Shaping a nanobody against a P-II family nitrogen regulator

An aspartate stands on a helix of our target, the P-II family nitrogen regulator from Actinocrinis sp., with acidic neighbours on one side and hydrophobic ones on the other. What should a nanobody offer such a surface? Every structure and binding effect we discuss is a computed prediction, and none has been measured in an experiment.

The target sequence: MKLVTAIIRAQELDTARRALAAFHAPGLTVSTLLAASLWNRHLEVYRATVLVADLVPRLRIDVLARDEDAEDLALVLARIGSGGGGPGRARGGDDTVRVWVSRVETVVRVRTGERGEAAV

The starting nanobody: QLQLVESGGGLVQPGGSLRLSCAASGFEFFASLLAWVRQPHGKGLEYIATIRGASGTKYYSDSVKGRFTISRDNAKNTLYLQMNSLKPEDTAMYYCARLRRGDGPSIDYKGQGTQVTVSS

Computed backbone of the complex, before any changes:
């Protein structure tokens, strides 16, 4: 079992939900958060107006997946997190979005008591 | 509206080649698990090849492995099947399909099909 996690922008949520439906994902968890990129040069410029601007609101999506589906799902979410836009540089330097895959030792479906891949 | 439209079928001699195409619309193509299935006249469906969306991982049935190649172009929302070394046993209606993920293969939606006939 794997957990696929993506940080996306709020405007990308509808696209993510449609893609997850087409993927036949069992469901998703959405969390709100503040994210920062440590590679953002605003920290190096040190302007008073950027003290709060380095933290930006983002959404976290978590999806449980079978081992054989996890890489494919991660690439789907990574495509969505790229904004779907052209090769433009409108968001240059913004490194607050990522996708990663974690190993999950135990999953229990609370309603049925099913464990492991049967719980998904 | 979800659509899968197959093309490229026809009459070919044994040992010949054909390339099938499937134009898709109305769903997030790049997230979908896609397949070619075939139905010989008077017989059941046979799953012959599958391809994952973003990762591109492929599966082939033993009956076509080494002779057929599945591929997809996510930019054009098109699924392909290259069929080489065709045999009379390959004569069937060929369908493009979107599969449900999970236990064993399950067709979510199937196109109307394109006929392939291999005969002298």
């Amino acid at each position: 079992m794997k957990l696929v996690t993506a940080i996306i922008r709020a405007q990308e949520l509808d696209t993510a939900r449609r893609a997850l439906a087409a993927f036949h994902a069992p469901g998703l968890t959405v969390s709100t958060l503040l994210a920062a990129s440590l590679w953002n040069r605003h920290l190096e410029v040190y302007r008073a107006t950027v003290l709060v601007a380095d933290l930006v609101p983002r959404l976290r999506i978590d999806v449980l997946a079978r081992d054989e589906d996890a890489e494919d799902l991660a690439l789907v979410l990574a495509r969505i997190g790229s904004g779907g836009g052209g090769p433009g540089r409108a968001r240059g330097g913004d490194d607050t979005v990522r996708v990663w895959v974690s190993r999950v030792e135990t999953v229990v479906r609370v309603r049925t008591g099913e464990r492991g891949e049967a719980a998904v | 509206q979800l659509q899968l439209v197959e093309s490229g079928g026809g009459l070919v001699q044994p040992g010949g080649s054909l390339r099938l195409s499937c134009a898709a619309s109305g769903f997030e193509f790049f997230a979908s698990l896609l397949a070619w299935v075939r139905q010989p006249h008077g017989k059941g469906l046979e799953y012959i090849a599958t391809i994952r969306g973003a990762s591109g991982t492929k599966y082939y049935s033993d009956s076509v492995k080494g002779r057929f190649t599945i591929s997809r172009d996510n930019a054009k929302n098109t699924l392909y099947l290259q069929m080489n070394s065709l045999k009379p046993e390959d004569t069937a209606m060929y369908y493009c399909a979107r599969l449900r993920r999970g236990d064993g293969p399950s067709i979510d939606y199937k196109g109307q099909g394109t006929q392939v006939t291999v005969s002298s």

Numbering runs sequentially along each chain, without an antibody scheme, and every mutation is in the binder. Our aspartate is target D72. At the start, binder R52, A54 and S55 in CDR2 gather around it, joined by R101. In CDR1, binder E28 pairs with target R18, while F30 rests against target V76, R79 and I80. Each variant is compared with the baseline, meaning the best design so far.

If we introduce F30W and R52K, should we expect the binder to improve?

Result: No, expect a decline. Binder F30 lies on a largely hydrophobic patch, and R52 forms a salt bridge with target D69. Tryptophan stays aromatic and lysine stays positive, so shape may matter here, but the variant cannot be placed reliably and we cannot assign the loss to either mutation.

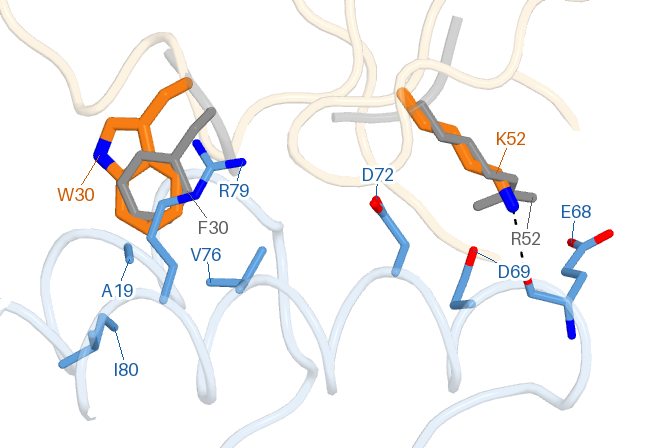
F30W and R52K near target D69, D72, V76, R79 and I80, with old side chains gray, new ones orange and target residues blue. Only one of the repeated predictions is pictured each time, with dashes for its possible hydrogen bonds; the description keeps to bonds found in a majority of the models.

Does L33F with D108I weaken or strengthen the binder's grip?

Result: It greatly weakens the predicted grip. Binder L33 in CDR1 has no steady target contact, whereas framework D108 hydrogen bonds to target H24. Isoleucine's side chain cannot make that bond, and phenylalanine might disturb CDR1. Both are inferences, since no dependable bound structure emerges.

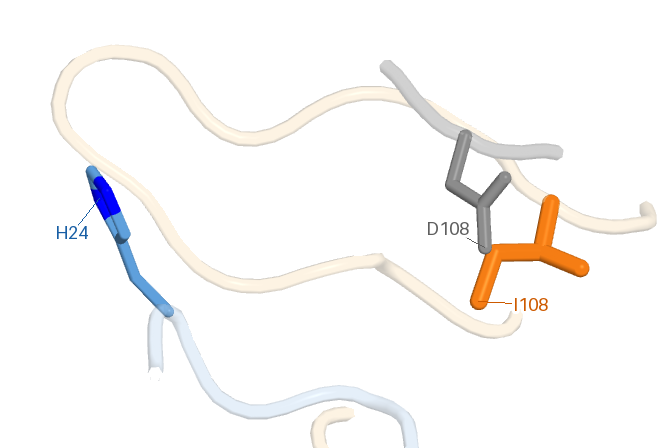
D108I beside target H24.

Up, down, or flat: binding after E28L and R52G?

Result: Down, by prediction. Together these mutations remove the charges that pair with target R18 and D69, and glycine leaves no side chain to lean on target D72. Losing both salt bridges may be too costly, although the new arrangement is uncertain. The starting design remains our baseline.

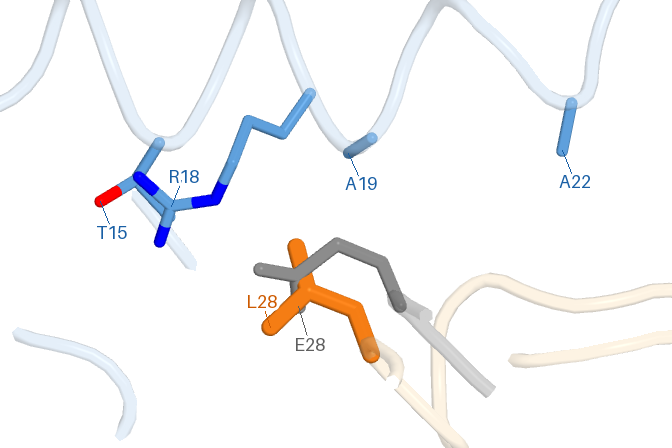
E28L near target T15, R18, A19 and A22.

What is your verdict on A54G with S55T: a help, a hindrance, or neither?

Result: A help to predicted binding. At binder position 54, glycine gives up alanine's backbone hydrogen bond to target D72 and most of its contact with L75 and V76. Next door, threonine keeps serine's backbone bond to target D72, adds another hydrogen bond to it, and settles against E71 and D72. Binder R52 also gains a salt bridge to that aspartate. Perhaps glycine's flexibility lets the threonine seat well, but neither mutation is tested alone. Both enter the baseline.

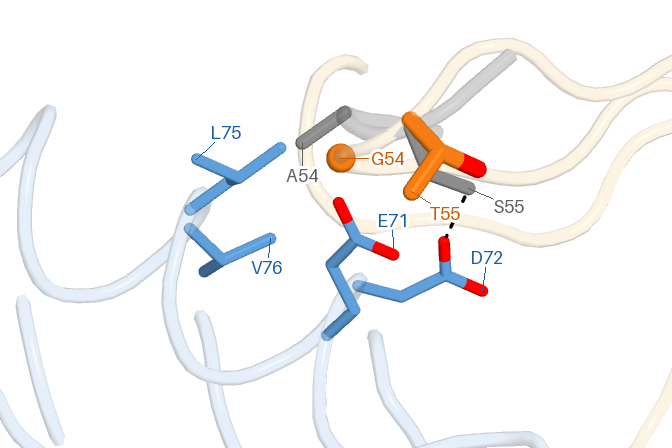
A54G and S55T beside target E71, D72, L75 and V76.

How should the variant with G53L and G102A rank against this baseline?

Result: Far below it in predicted binding. Binder G53 in CDR2 only grazes target D72, and framework G102 only grazes target R66. Does light contact mean spare room? Not necessarily, since glycine also permits tight turns that other residues resist. That could be the trouble here, though we have no trustworthy complex to inspect.

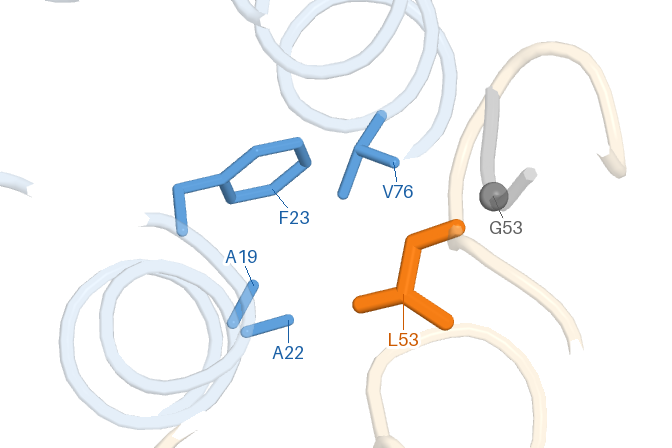
G53L with target A19, A22, F23 and V76.

How would you characterise the impact of R101L and D108A on the bound state?

Result: The modelled bound state is destabilised. Binder R101, in the framework, forms salt bridges with target D69 and D72 and hydrogen bonds to the backbone of F23. Leucine preserves only the packing against target F23. Meanwhile, alanine at binder 108 loses the hydrogen bond to target H24. The missing polar contacts plausibly explain the decline.

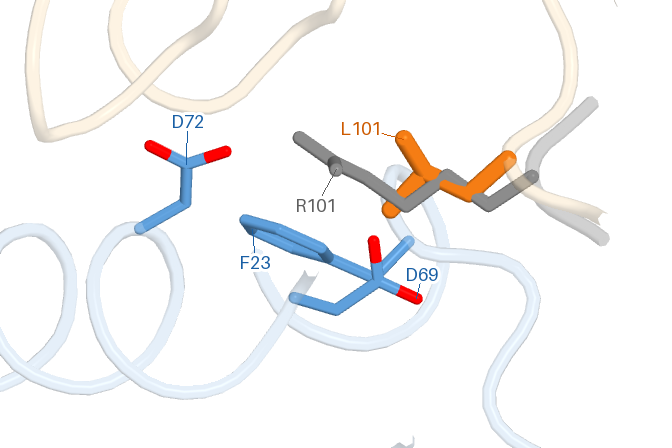
R101L near target F23, D69 and D72.

If we introduce R52N and G54A, should we expect an improvement?

Result: No, expect a steep decline. Binder R52 now pairs with both target D69 and D72, which a short, neutral asparagine cannot do by charge. Alanine also restores a methyl group where binder G54 sits lightly against the helix. Either could unsettle CDR2, and the variant's position on the target is unresolved.

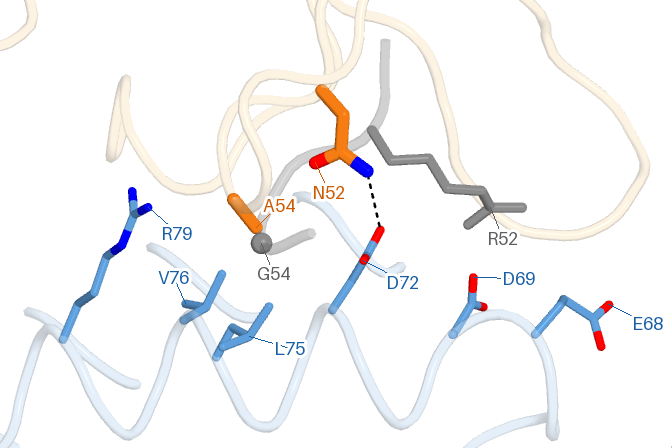
R52N and G54A near target D69, D72, L75 and V76.

Would you say S32Y with R52M weakens or strengthens the grip?

Result: It strengthens the predicted grip. In CDR1, tyrosine lies against target A22, which serine hardly reaches. Methionine at binder 52 surrenders both salt bridges but stays in contact with target D72, so a positive charge is evidently dispensable at this position.

The surroundings shift too. Binder G54 gains a backbone hydrogen bond to target D72, T55 reaches target L75, and R101 moves its hydrogen bond from the backbone of target F23 to that of A22. Binder T55 loses its extra bond to the aspartate, and D108 loses its bond to target H24. Better packing may outweigh these losses. We carry both mutations forward.

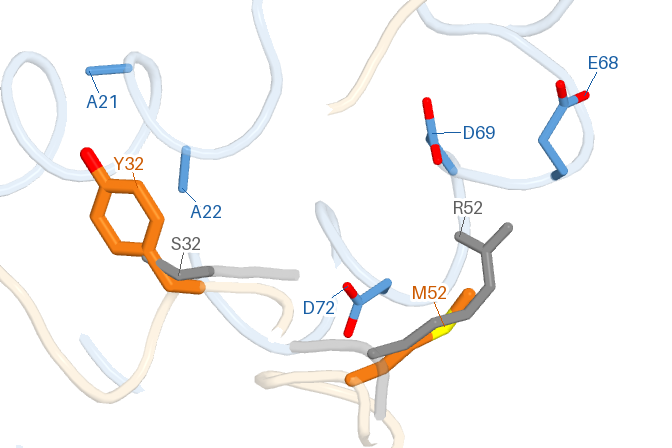
S32Y and R52M with target A21, A22, D69 and D72.

Up, down, or flat: binding after G54A and G102S?

Result: Sharply down, in the prediction. Alanine at binder 54 keeps the backbone bond to target D72 and adds contact with L75 and V76, while serine keeps the backbone bond that binder G102 now makes to target R66. Binder G53 gains a bond to the aspartate, and T55 slips off target L75. These contacts do not explain so large a fall.

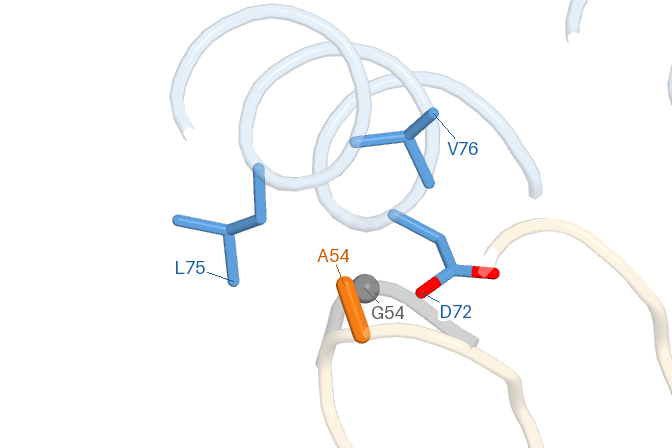
G54A beside target D72, L75 and V76.

Your verdict on R101M with G102A: help, hindrance, or neither?

Result: A major hindrance to predicted binding. Methionine is long like arginine, but it cannot supply binder R101's salt bridges to target D69 and D72. Alanine might also strain the backbone where binder G102 bonds to target R66. With no reliable placement for the variant, these remain possibilities.

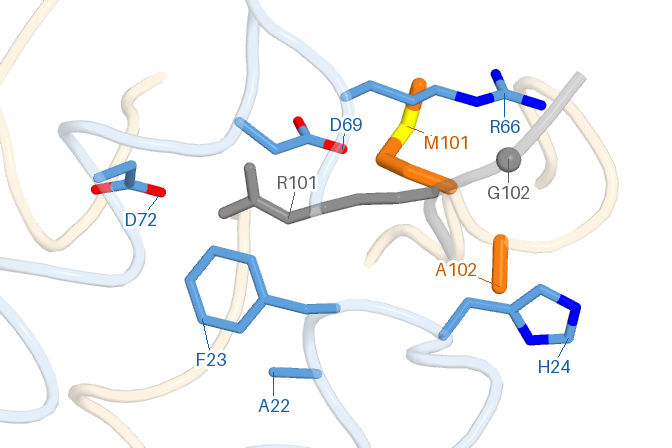
R101M and G102A laid onto the earlier design's pose, near target F23, R66, D69 and D72.

Where should G54H with T55I rank against the baseline?

Result: Far below it in computed binding. Histidine reaches target L75, V76 and R79, isoleucine keeps threonine's contact with target E71 and D72 but loses L75, and both backbone bonds to D72 survive. The contacts alone give little reason for such a drop. Perhaps this stretch of CDR2 tolerates bulk poorly or benefits from threonine's hydroxyl.

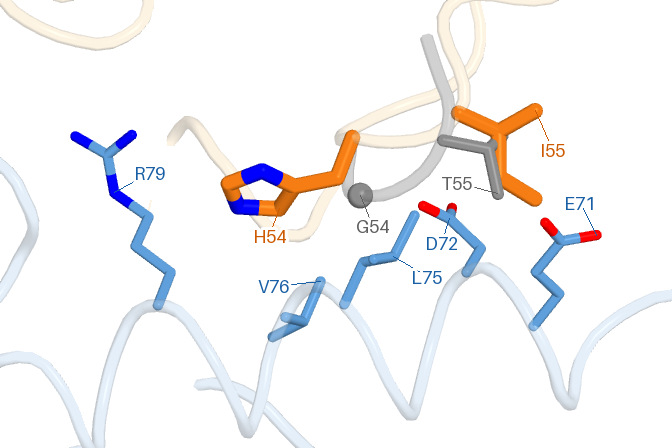
G54H and T55I beside target E71, D72, L75, V76 and R79.

What do E28I and Y32P do to the bound state?

Result: It is predicted to be strongly destabilised. In the baseline, binder E28 pairs with target R18 and Y32 covers target A22. Isoleucine removes the charge, while proline removes the aromatic ring and constrains the backbone. CDR1 may be distorted, but the new contacts cannot be established.

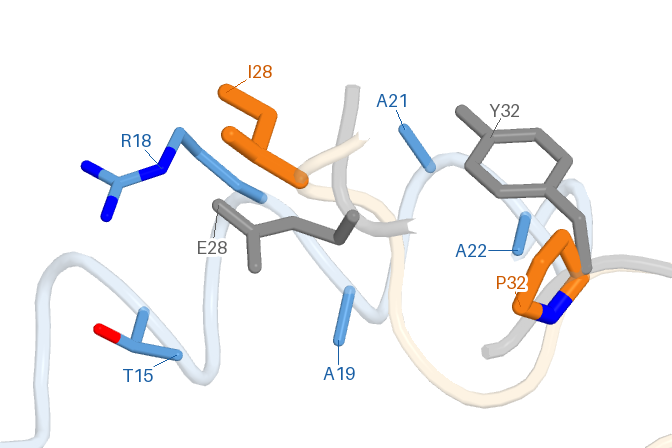
E28I and Y32P laid onto the earlier design's pose, near target R18, A19 and A22.

If we introduce R101N and D103E, should the binder improve?

Result: No, expect a large decline. Asparagine lacks the reach and charge that binder R101 brings to target D69 and D72. Glutamate keeps the charge of framework D103 but lengthens the side chain that pairs with target R66. No convincing complex emerges, though the outcome fits the other losses involving this binder arginine.

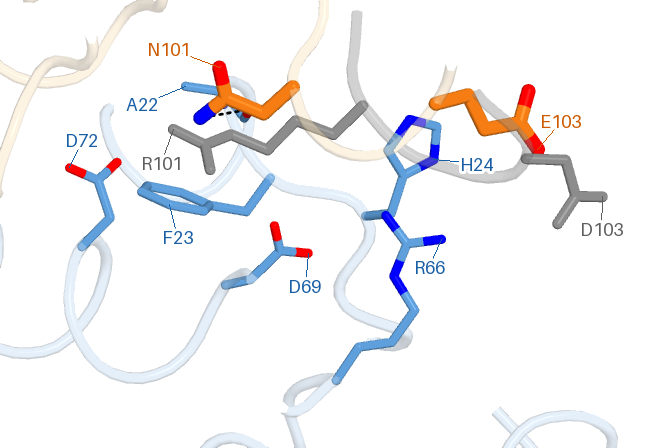
R101N and D103E with target F23, R66, D69 and D72.

Do E28L and G53A together weaken or strengthen the grip?

Result: They strengthen the predicted grip. Leucine gives up the salt bridge to target R18, yet stays against R18 and A19 and adds T15. Remember that an arginine's hydrocarbon stem can suit a nonpolar partner. Alanine at binder 53 turns a glancing contact into a backbone hydrogen bond to target D72. Elsewhere, binder A31 leaves target V76, and R101 loses its bond to target A22.

We saw E28L lose alongside R52G, so its partner or the surrounding sequence probably matters. Both E28L and G53A join the baseline.

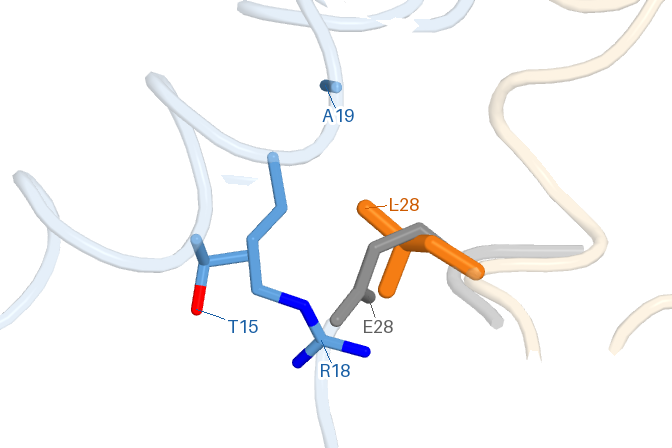
E28L beside target T15, R18 and A19.

Up, down, or flat: binding after Y32T and D103Y?

Result: Far down, as modelled. Threonine scarcely reaches target A22, and tyrosine at binder 103 replaces the salt bridge to target R66 with a faint touch. Binder L28 also loses target T15. A backbone bond from binder G102 to target R66 appears, but seems insufficient to compensate.

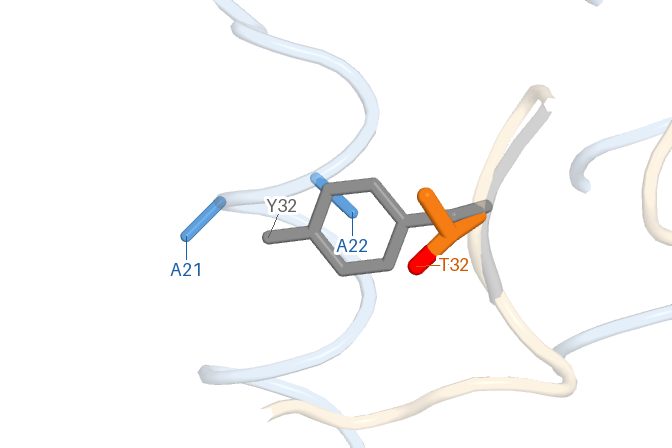
Y32T beside target A21 and A22.

How do you judge L28E with Y32S: a help, a hindrance, or neither?

Result: A hindrance to predicted binding. Both positions return to their starting residues. Glutamate regains the salt bridge to target R18 but loses T15 and A19, and serine barely meets target A22. Binder F30 trades target R79 for A19, while binder D103 comes near the like charge of target E117. This suggests that the two packing residues together serve this helix better than the original polar pair.

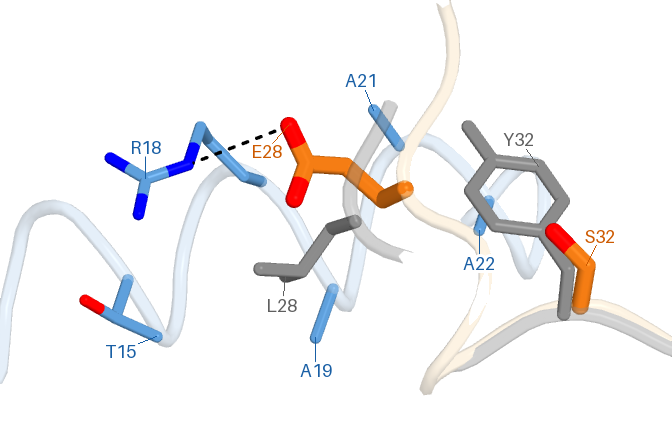
L28E and Y32S with target T15, R18, A19 and A22.

How should F30M with A53V rank against the baseline?

Result: Far below it in expected binding. Methionine replaces the flat ring lying on target V76, R79 and I80 with a flexible chain. Valine adds a branched side chain where binder A53 bonds to target D72 through its backbone. Poorer packing and crowding are both plausible, but the variant has no dependable pose to tell us which applies.

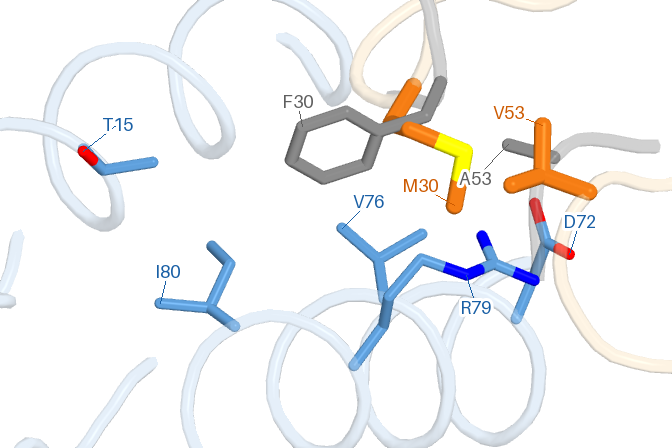
F30M and A53V laid onto the earlier design's pose, near target D72, V76, R79 and I80.

Our best design therefore carries E28L, S32Y, R52M, G53A, A54G and S55T. It is predicted to bind far better than the start, with moderate confidence in its modelled interface.

The final sequence: QLQLVESGGGLVQPGGSLRLSCAASGFLFFAYLLAWVRQPHGKGLEYIATIMAGTGTKYYSDSVKGRFTISRDNAKNTLYLQMNSLKPEDTAMYYCARLRRGDGPSIDYKGQGTQVTVSS

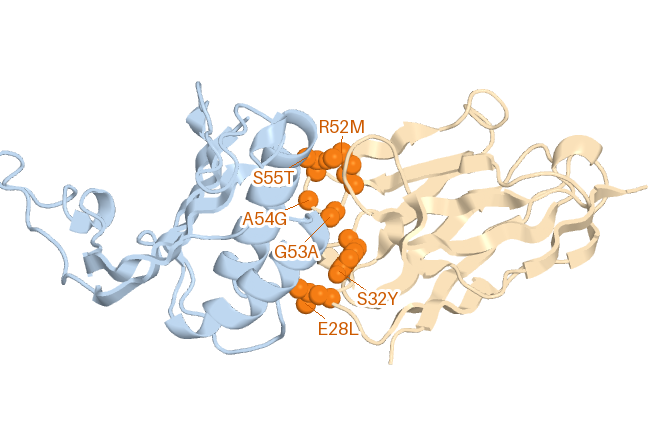
The whole final complex, with the target pale blue, the binder pale orange and side chains that differ from the start as orange spheres.

So what does this target want from a binder? Because the mutations come in pairs, preferences at single positions are inferences. In CDR1, the predictions favour hydrophobic and aromatic packing: leucine at 28 against target T15, R18 and A19, phenylalanine at 30 against target V76, R79 and I80, and tyrosine at 32 against target A22.

Around target D72, they favour a close approach by CDR2, with methionine at 52 for packing and alanine, glycine and threonine at 53 to 55 making backbone hydrogen bonds. They also favour keeping two complementary charges, binder R101 facing target D69 and D72, and binder D103 facing target R66.

The predictions discourage removing those charges, replacing the binder's F30 or Y32, and going larger than alanine at 53 or glycine at 54 and 102. Added contact alone is no sign of a better design, since the larger residues at binder 54 touch more of the target yet appear in variants predicted to bind less well.